The starting design was a nanobody modelled against a DUF4258 domain-containing protein from Bacillota.

Target sequence: MLFDIDDIRRALQEDNIQWSGHVLTRMQQREIKVKDVIKCVLSGEIIEYYSSDYPFPSCLIAGRCDNDKVLHVVCSLGEGNVWMITAYYPNTNEWLEDFKTRRR

Starting nanobody: QVQLVESGGGSVQAGGSLRLSCAASGSVSSLKSMGWFRQAPGKEREGVAALIVGSGSTYYANSVKGRFTVSLDNAKNTVYLQMNSLKPEDTALYYCAAVKDDIIFQLSKHAYDYWGQGTQVTVSA

The two are predicted to dock like this:
Amino acid sequence: MLFDIDDIRRALQEDNIQWSGHVLTRMQQREIKVKDVIKCVLSGEIIEYYSSDYPFPSCLIAGRCDNDKVLHVVCSLGEGNVWMITAYYPNTNEWLEDFKTRRR
Amino acid sequence: QVQLVESGGGSVQAGGSLRLSCAASGSVSSLKSMGWFRQAPGKEREGVAALIVGSGSTYYANSVKGRFTVSLDNAKNTVYLQMNSLKPEDTALYYCAAVKDDIIFQLSKHAYDYWGQGTQVTVSA
Repeated sequence: MLFDIDDIRRALQEDNIQWSGHVLTRMQQREIKVKDVIKCVLSGEIIEYYSSDYPFPSCLIAGRCDNDKVLHVVCSLGEGNVWMITAYYPNTNEWLEDFKTRRR
Repeated sequence: QVQLVESGGGSVQAGGSLRLSCAASGSVSSLKSMGWFRQAPGKEREGVAALIVGSGSTYYANSVKGRFTVSLDNAKNTVYLQMNSLKPEDTALYYCAAVKDDIIFQLSKHAYDYWGQGTQVTVSA
């Protein structure tokens, strides 16, 4: 069916991570370091799935990084790799204060 | 700066066809990918179809393969979505999107930077 957080963590631990120039550029602009993304994935949880994403399904992970902030990481699991799509610090305009529940 | 303006939305009966247009203006020569997304009420925006400007490679959500065709007219800087065999499930606000970077996940809304305001498509049973 769909993957879970342990599947993603396993790929990370095996160093099967794909970073695009696009995601790295977005991270630099947002002052997000690779270590922050890794911490988010290792400590966080999947809060949304995007089953129609191509070429593989993707998910949104919410977790904490070094500066005690909640980070959102979007990634996909496919062909034995974790593919990083984007990362950002969520805001309260779209999310409740837990940064895991969308404002509706 | 890139501006995207969609047109061509409307109401149609199931089995019908519509053609959406998205006119791009501004610094359009640097665009690398363009695509179509849709959002039904109460649902998250989802990818429908996309293309890579340089290669012309196209990508489709499984739910629209064989029914929808995305294409680009470079001379007019306009991307089209031809929608055939429309179903009530295709009812949504359709957005045009674009990005200046090479991306891998062509149908992920998180990969795109520029967005239009959307055009409504309504398919009645």

Residues are numbered sequentially along each chain, without an antibody scheme. All structures and binding effects were computed, and none has been tested experimentally.

CDR3 made most of the interface. Its F105 lay against target loop residues Y54, P55 and F56 and strand residues S76, W83 and I85, while H110 rested on target Y50, V74 and T86. At a target helix, binder D101 hydrogen-bonded to H22 and binder D113 formed a salt bridge with R26. CDR2 residue Y59 touched target Y54, and framework E44 paired with target R102 and R104.

In round 1, D101Y+I104G was predicted to impair binding severely, and no reliable pose emerged. D101 had hydrogen-bonded to target H22, and I104 had covered target W83. Glycine removes that hydrophobic cover and loosens the backbone, although either change could have been responsible.

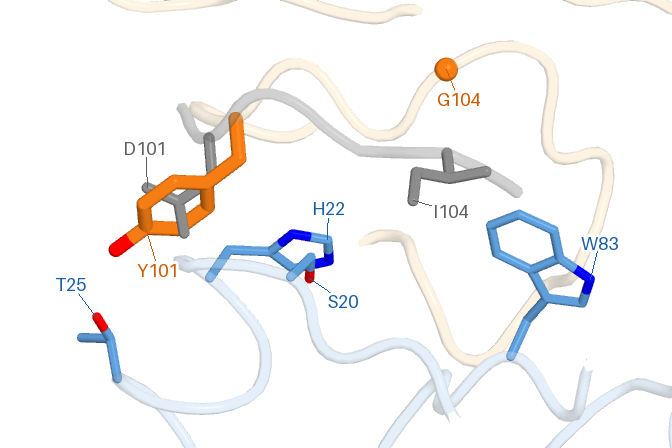
D101Y+I104G near target S20, H22, T25 and W83, with old side chains gray, new ones orange and target residues blue. Here and below, any dashes link polar atoms that lie close in one sampled model; the text follows the consensus of the predictions, so the two can differ.

Round 2 tested K109Q+H110L, which ranked far worse and could not be placed with confidence. Glutamine removed a positive charge near target R102, so the likelier cost was losing the histidine ring that lay on target Y50, V74 and T86.

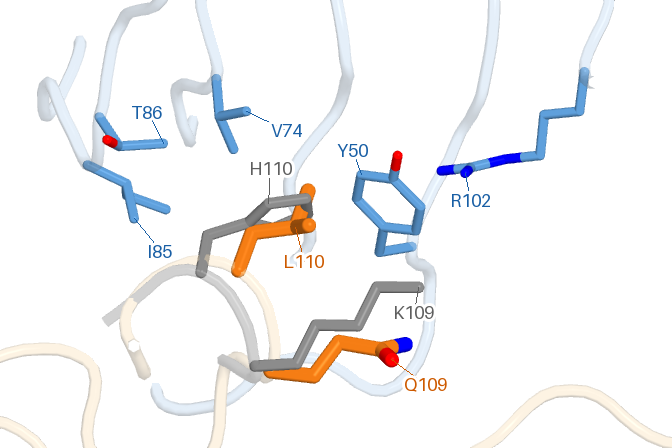
K109Q+H110L beside target Y50, V74, T86 and R102.

The calculation strongly disfavored S108K+Y112W in round 3, leaving the pose uncertain. S108 had only grazed target D53 and I85, and Y112 had no persistent contact. Larger side chains may have crowded the interface or reshaped CDR3.

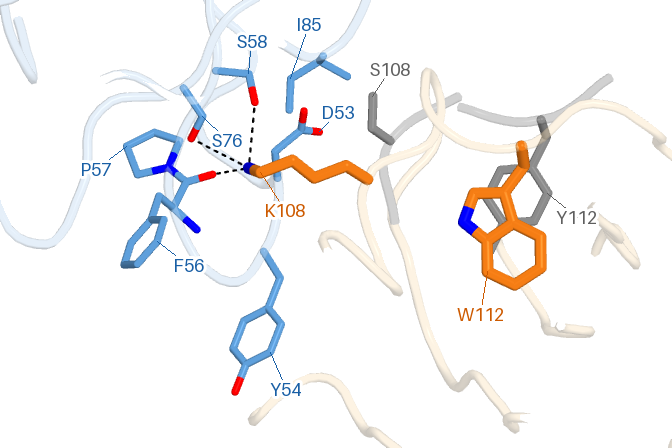
S108K+Y112W with target D53, Y54 and I85.

With H110V+Y112F in round 4, the modelled interaction became much weaker and lacked a dependable pose. Short, branched valine probably could not replace histidine across target Y50, V74 and T86, though the loss of the Y112 hydroxyl may also have mattered.

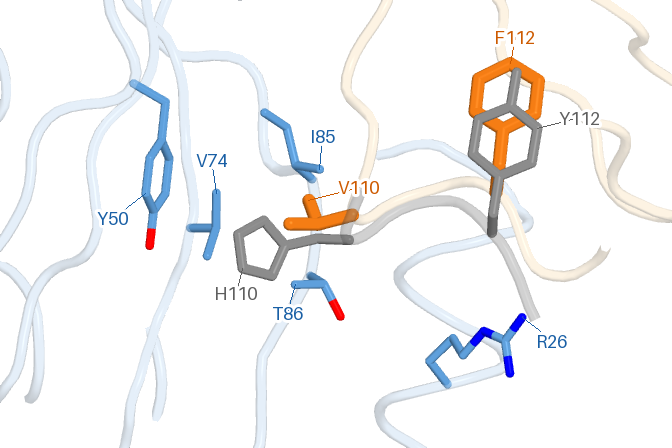
H110V+Y112F near target Y50, V74 and T86.

In round 5, D101E+L107I ranked better and became the working design. The longer E101 gave up the hydrogen bond to target H22 but stayed against it and reached R26 to form a salt bridge. I107 still touched target Y54 and added a hydrogen bond between their backbones, while binder S108 settled against target D53. Either change could have supplied the gain.

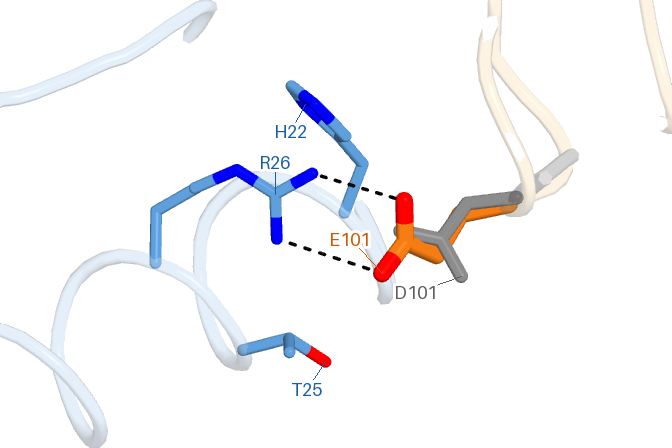
D101E beside target H22, T25 and R26.

F105G+S108F, in round 6, was expected to reduce affinity sharply and yielded no trustworthy pose. Glycine removed the ring from the largely hydrophobic patch around target P55, F56, W83 and I85. Phenylalanine at 108 put nonpolar bulk where serine had hydrogen-bonded to target D53.

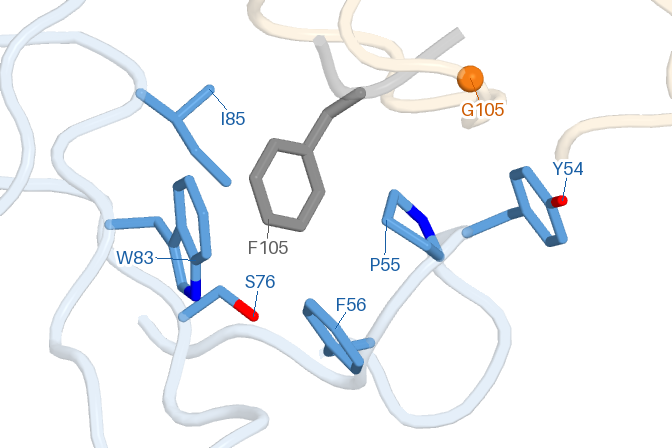
F105G laid onto the earlier design's pose, with target P55, F56, W83 and I85.

Round 7 introduced I107L+S108T, which was predicted to improve binding and was carried forward. The restored leucine kept the backbone hydrogen bond to target Y54, so that bond did not require isoleucine. T108 exchanged serine's hydrogen bond to target D53 for one to the Y54 backbone and packed against D53 and I85, plausibly helped by its extra methyl group. Binder I103 lost contact with target H22, as did F105 with Y54.

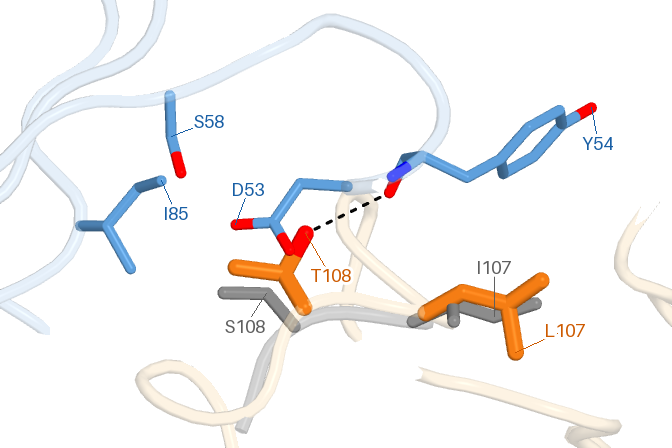
I107L+S108T with target D53, Y54 and I85.

F105Q+Y112N ranked far worse in round 8, with no convincing placement. Polar glutamine presumably suited the surface around target F56, W83 and I85 poorly, and asparagine removed a ring that may have supported CDR3.

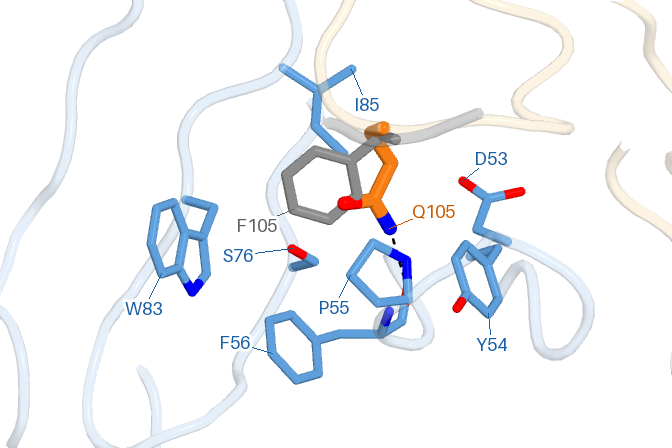
F105Q among target P55, F56, W83 and I85.

In round 9, V99A+F105V greatly weakened the modelled interaction. Of the patch that phenylalanine had covered, V105 reached only target I85, suggesting that size mattered as well as hydrophobicity. A99 lost valine's marginal contact with target H22 and R26, and T108 switched from the target Y54 backbone to D53.

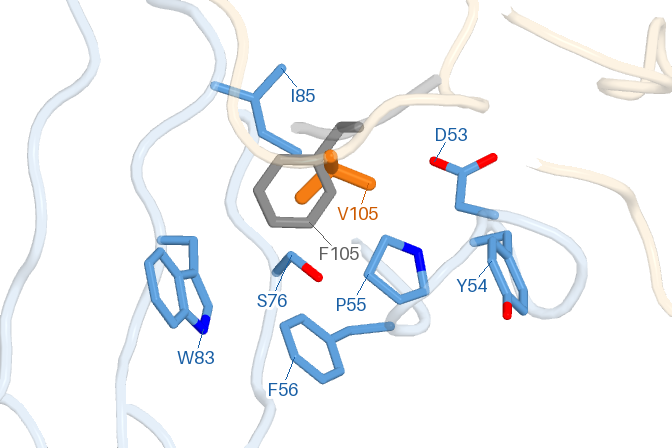
F105V with target P55, F56, W83 and I85.

Y59F+F105Y was heavily disfavored by the calculation in round 10, and its pose was unresolved. The pair removed a hydroxyl from the ring touching target Y54 and added one at the hydrophobic patch, where it may have lacked room or a partner.

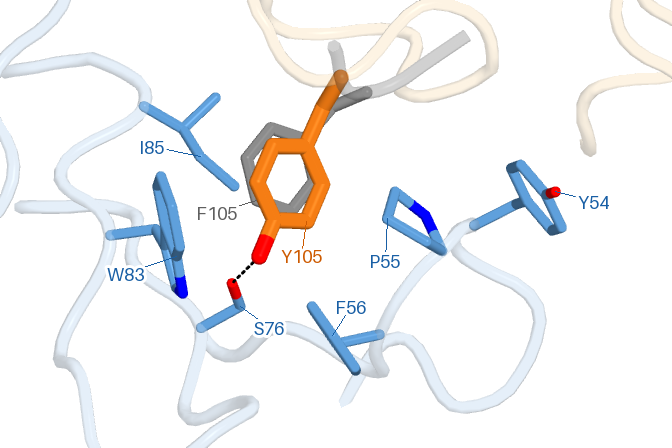
F105Y near target F56, S76, W83 and I85.

Round 11 brought Y59R+Y112F, which ranked much worse and gave no reliable pose. Arginine replaced the aromatic contact with target Y54 by a flexible, charged chain. Y112 had made no lasting target contact, so any effect there was probably indirect.

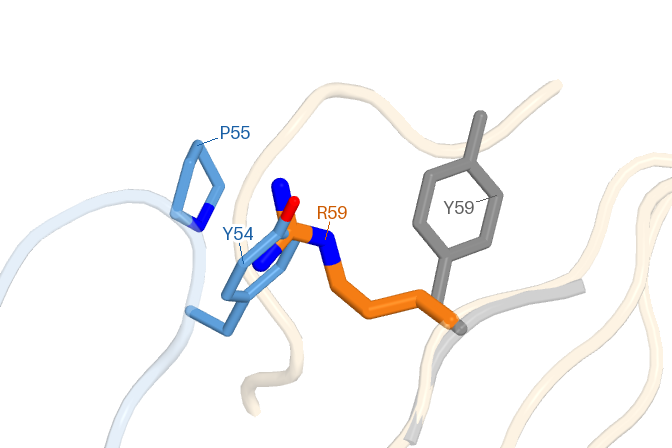
Y59R laid onto the earlier design's pose, beside target Y54 and P55.

In round 12, H110Y+D113H was predicted to impair binding greatly. Y110 kept histidine's contacts, reached target Y88 and hydrogen-bonded to target Y50 and R102. However, H113 offered target R26 only a hydrogen bond in place of a salt bridge, and binder L107 and T108 both lost their bonds to the target Y54 backbone. Those losses apparently outweighed the additions.

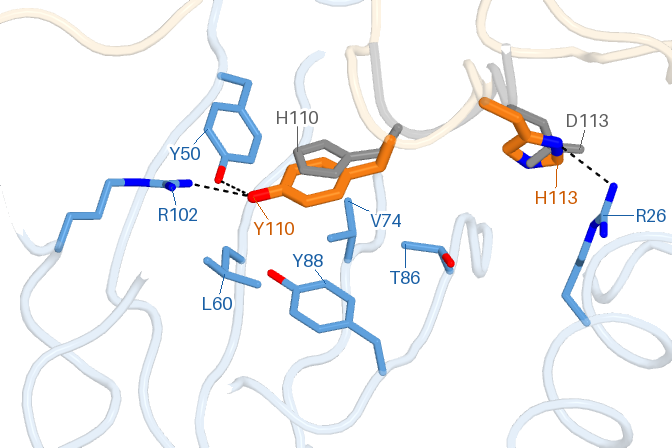
H110Y+D113H with target R26, Y50, Y88 and R102.

K100P+I103S, in round 13, was expected to enhance affinity and became the working design. Neither old residue had held a steady target contact, nor did S103, but P100 packed against target H22. Binder V99 joined it there, E101 hydrogen-bonded to target S20, and I104 reached target P55. Proline may have stiffened the loop favorably, although its effect was not isolated.

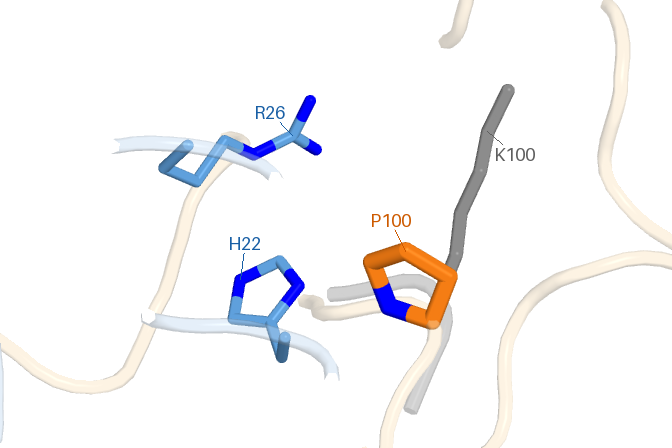
K100P beside target H22 and R26.

The modelled interaction became far weaker with L31F+T108S in round 14. S108 bonded to target D53 instead of the Y54 backbone, and the contacts of binder V99 and P100 with target H22, and of E101 with S20, disappeared. CDR1 position 31 stayed off the target. Since earlier designs had accommodated serine, the contacts did not fully explain so large a decline.

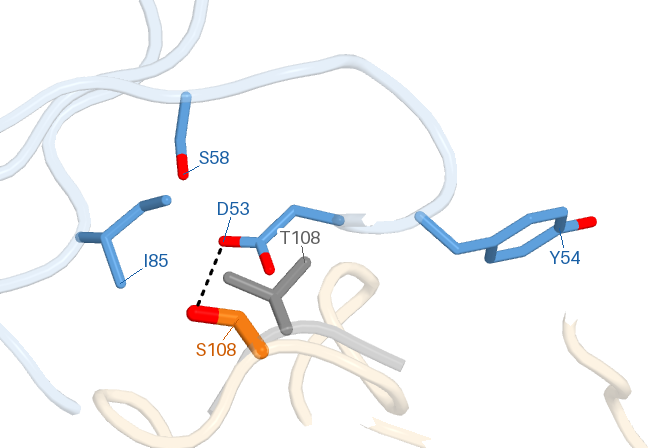
T108S with target D53, Y54 and I85.

I104L+T108H ranked far worse in round 15 and had no credible pose. Leucine preserved the hydrophobic character of the residue touching target P55 and W83. Histidine was the more drastic change, placing a ring where threonine had fitted against target D53 and Y54.

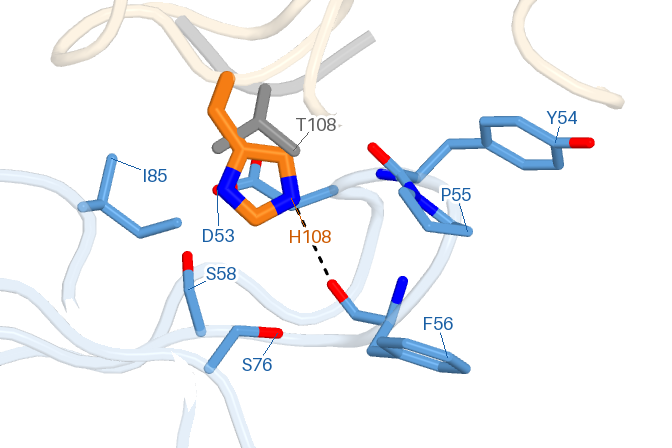
T108H near target D53, Y54 and I85.

In round 16, the calculation strongly disfavored P100K+T108M, again without a settled pose. The pair removed proline from target H22 and the threonine hydroxyl from beside target Y54. Earlier designs had docked with K100, making the long methionine the likelier cause.

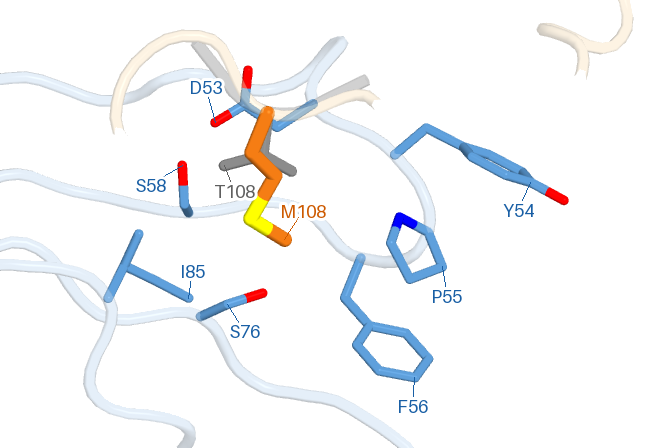
T108M beside target D53, Y54 and I85.

Round 17 tested F105Y+L107F, which was expected to reduce affinity substantially. F107 retained leucine's interactions with target Y54, but Y105 touched only target W83, and binder Q106 moved in on F56, S76 and I85. Binder I104 lost target P55 and W83, and T108 lost its bond to the Y54 backbone, suggesting that the loop had rearranged.

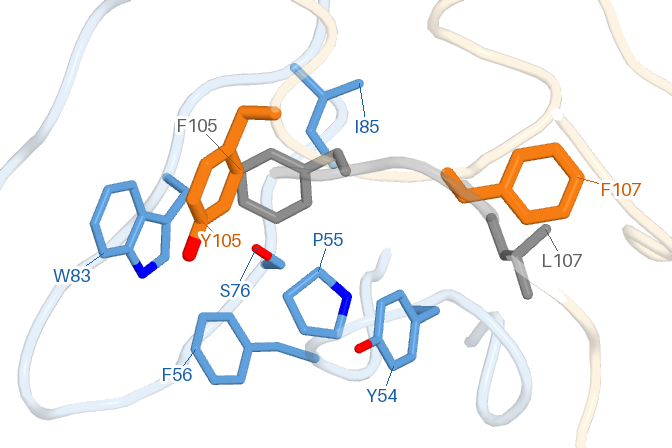
F105Y+L107F with target Y54, F56, W83 and I85.

P100E+E101Y ranked about the same in round 18 and was not adopted. E100 lost proline's contact with target H22, while Y101 packed against target S20 and H22 without glutamate's hydrogen bond. This tolerance of tyrosine pointed toward I104G as the problem in round 1, albeit in a different background.

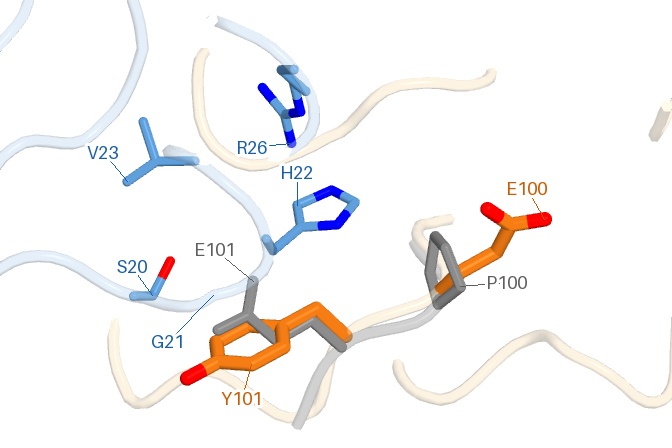
P100E+E101Y near target S20, H22 and R26.

In round 19, V99R+I104L left predicted binding essentially unchanged, and the working design was kept. L104 covered target P55 and W83 as isoleucine had, supporting T108H as the liability in round 15. R99 lost valine's contact with target H22, and D113 its hydrogen bond there. Binder E101 perhaps compensated, leaving target S20 for the H22 backbone and a salt bridge with R26.

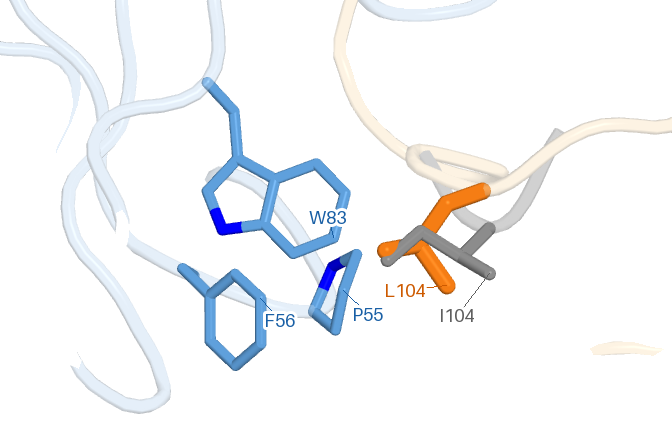
I104L with target P55, F56 and W83.

The best design overall came from round 13 and differed from the start by K100P+D101E+I103S+S108T. It ranked far better than the starting nanobody, with a confidently predicted interface.

Final nanobody: QVQLVESGGGSVQAGGSLRLSCAASGSVSSLKSMGWFRQAPGKEREGVAALIVGSGSTYYANSVKGRFTVSLDNAKNTVYLQMNSLKPEDTALYYCAAVPEDSIFQLTKHAYDYWGQGTQVTVSA

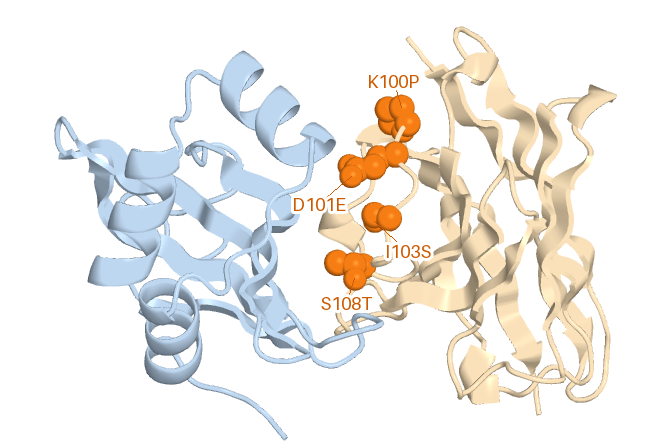
The final complex, with the target pale blue, the binder pale orange and side chains that differ from the start as orange spheres.

Although changes always came in pairs, the predictions favor a consistent CDR3 pattern. Binder position 105 is best served by phenylalanine on target P55, F56, S76, W83 and I85, with isoleucine or leucine beside it at 104. Leucine or isoleucine at 107 can lie on target Y54 and bond to its backbone, and a compact hydroxyl-bearing residue, preferably threonine, suits 108. Histidine at 110 covers target Y50, V74 and T86, and aspartate at 113 complements target R26. Binder positions 99 to 101, around target H22, appear more tolerant, with valine, proline and glutamate in the best design.

The predictions argue against smaller or more polar residues at binder position 105, even tyrosine, and against glycine at 104, bulk at 108 or aliphatic residues at 110. Every variant altering Y59 or Y112 also ranked far worse, though never in isolation. Added contacts did not improve predicted binding when the hydrogen bonds to the target Y54 backbone were lost along with the hydrophobic packing or the salt bridge to R26.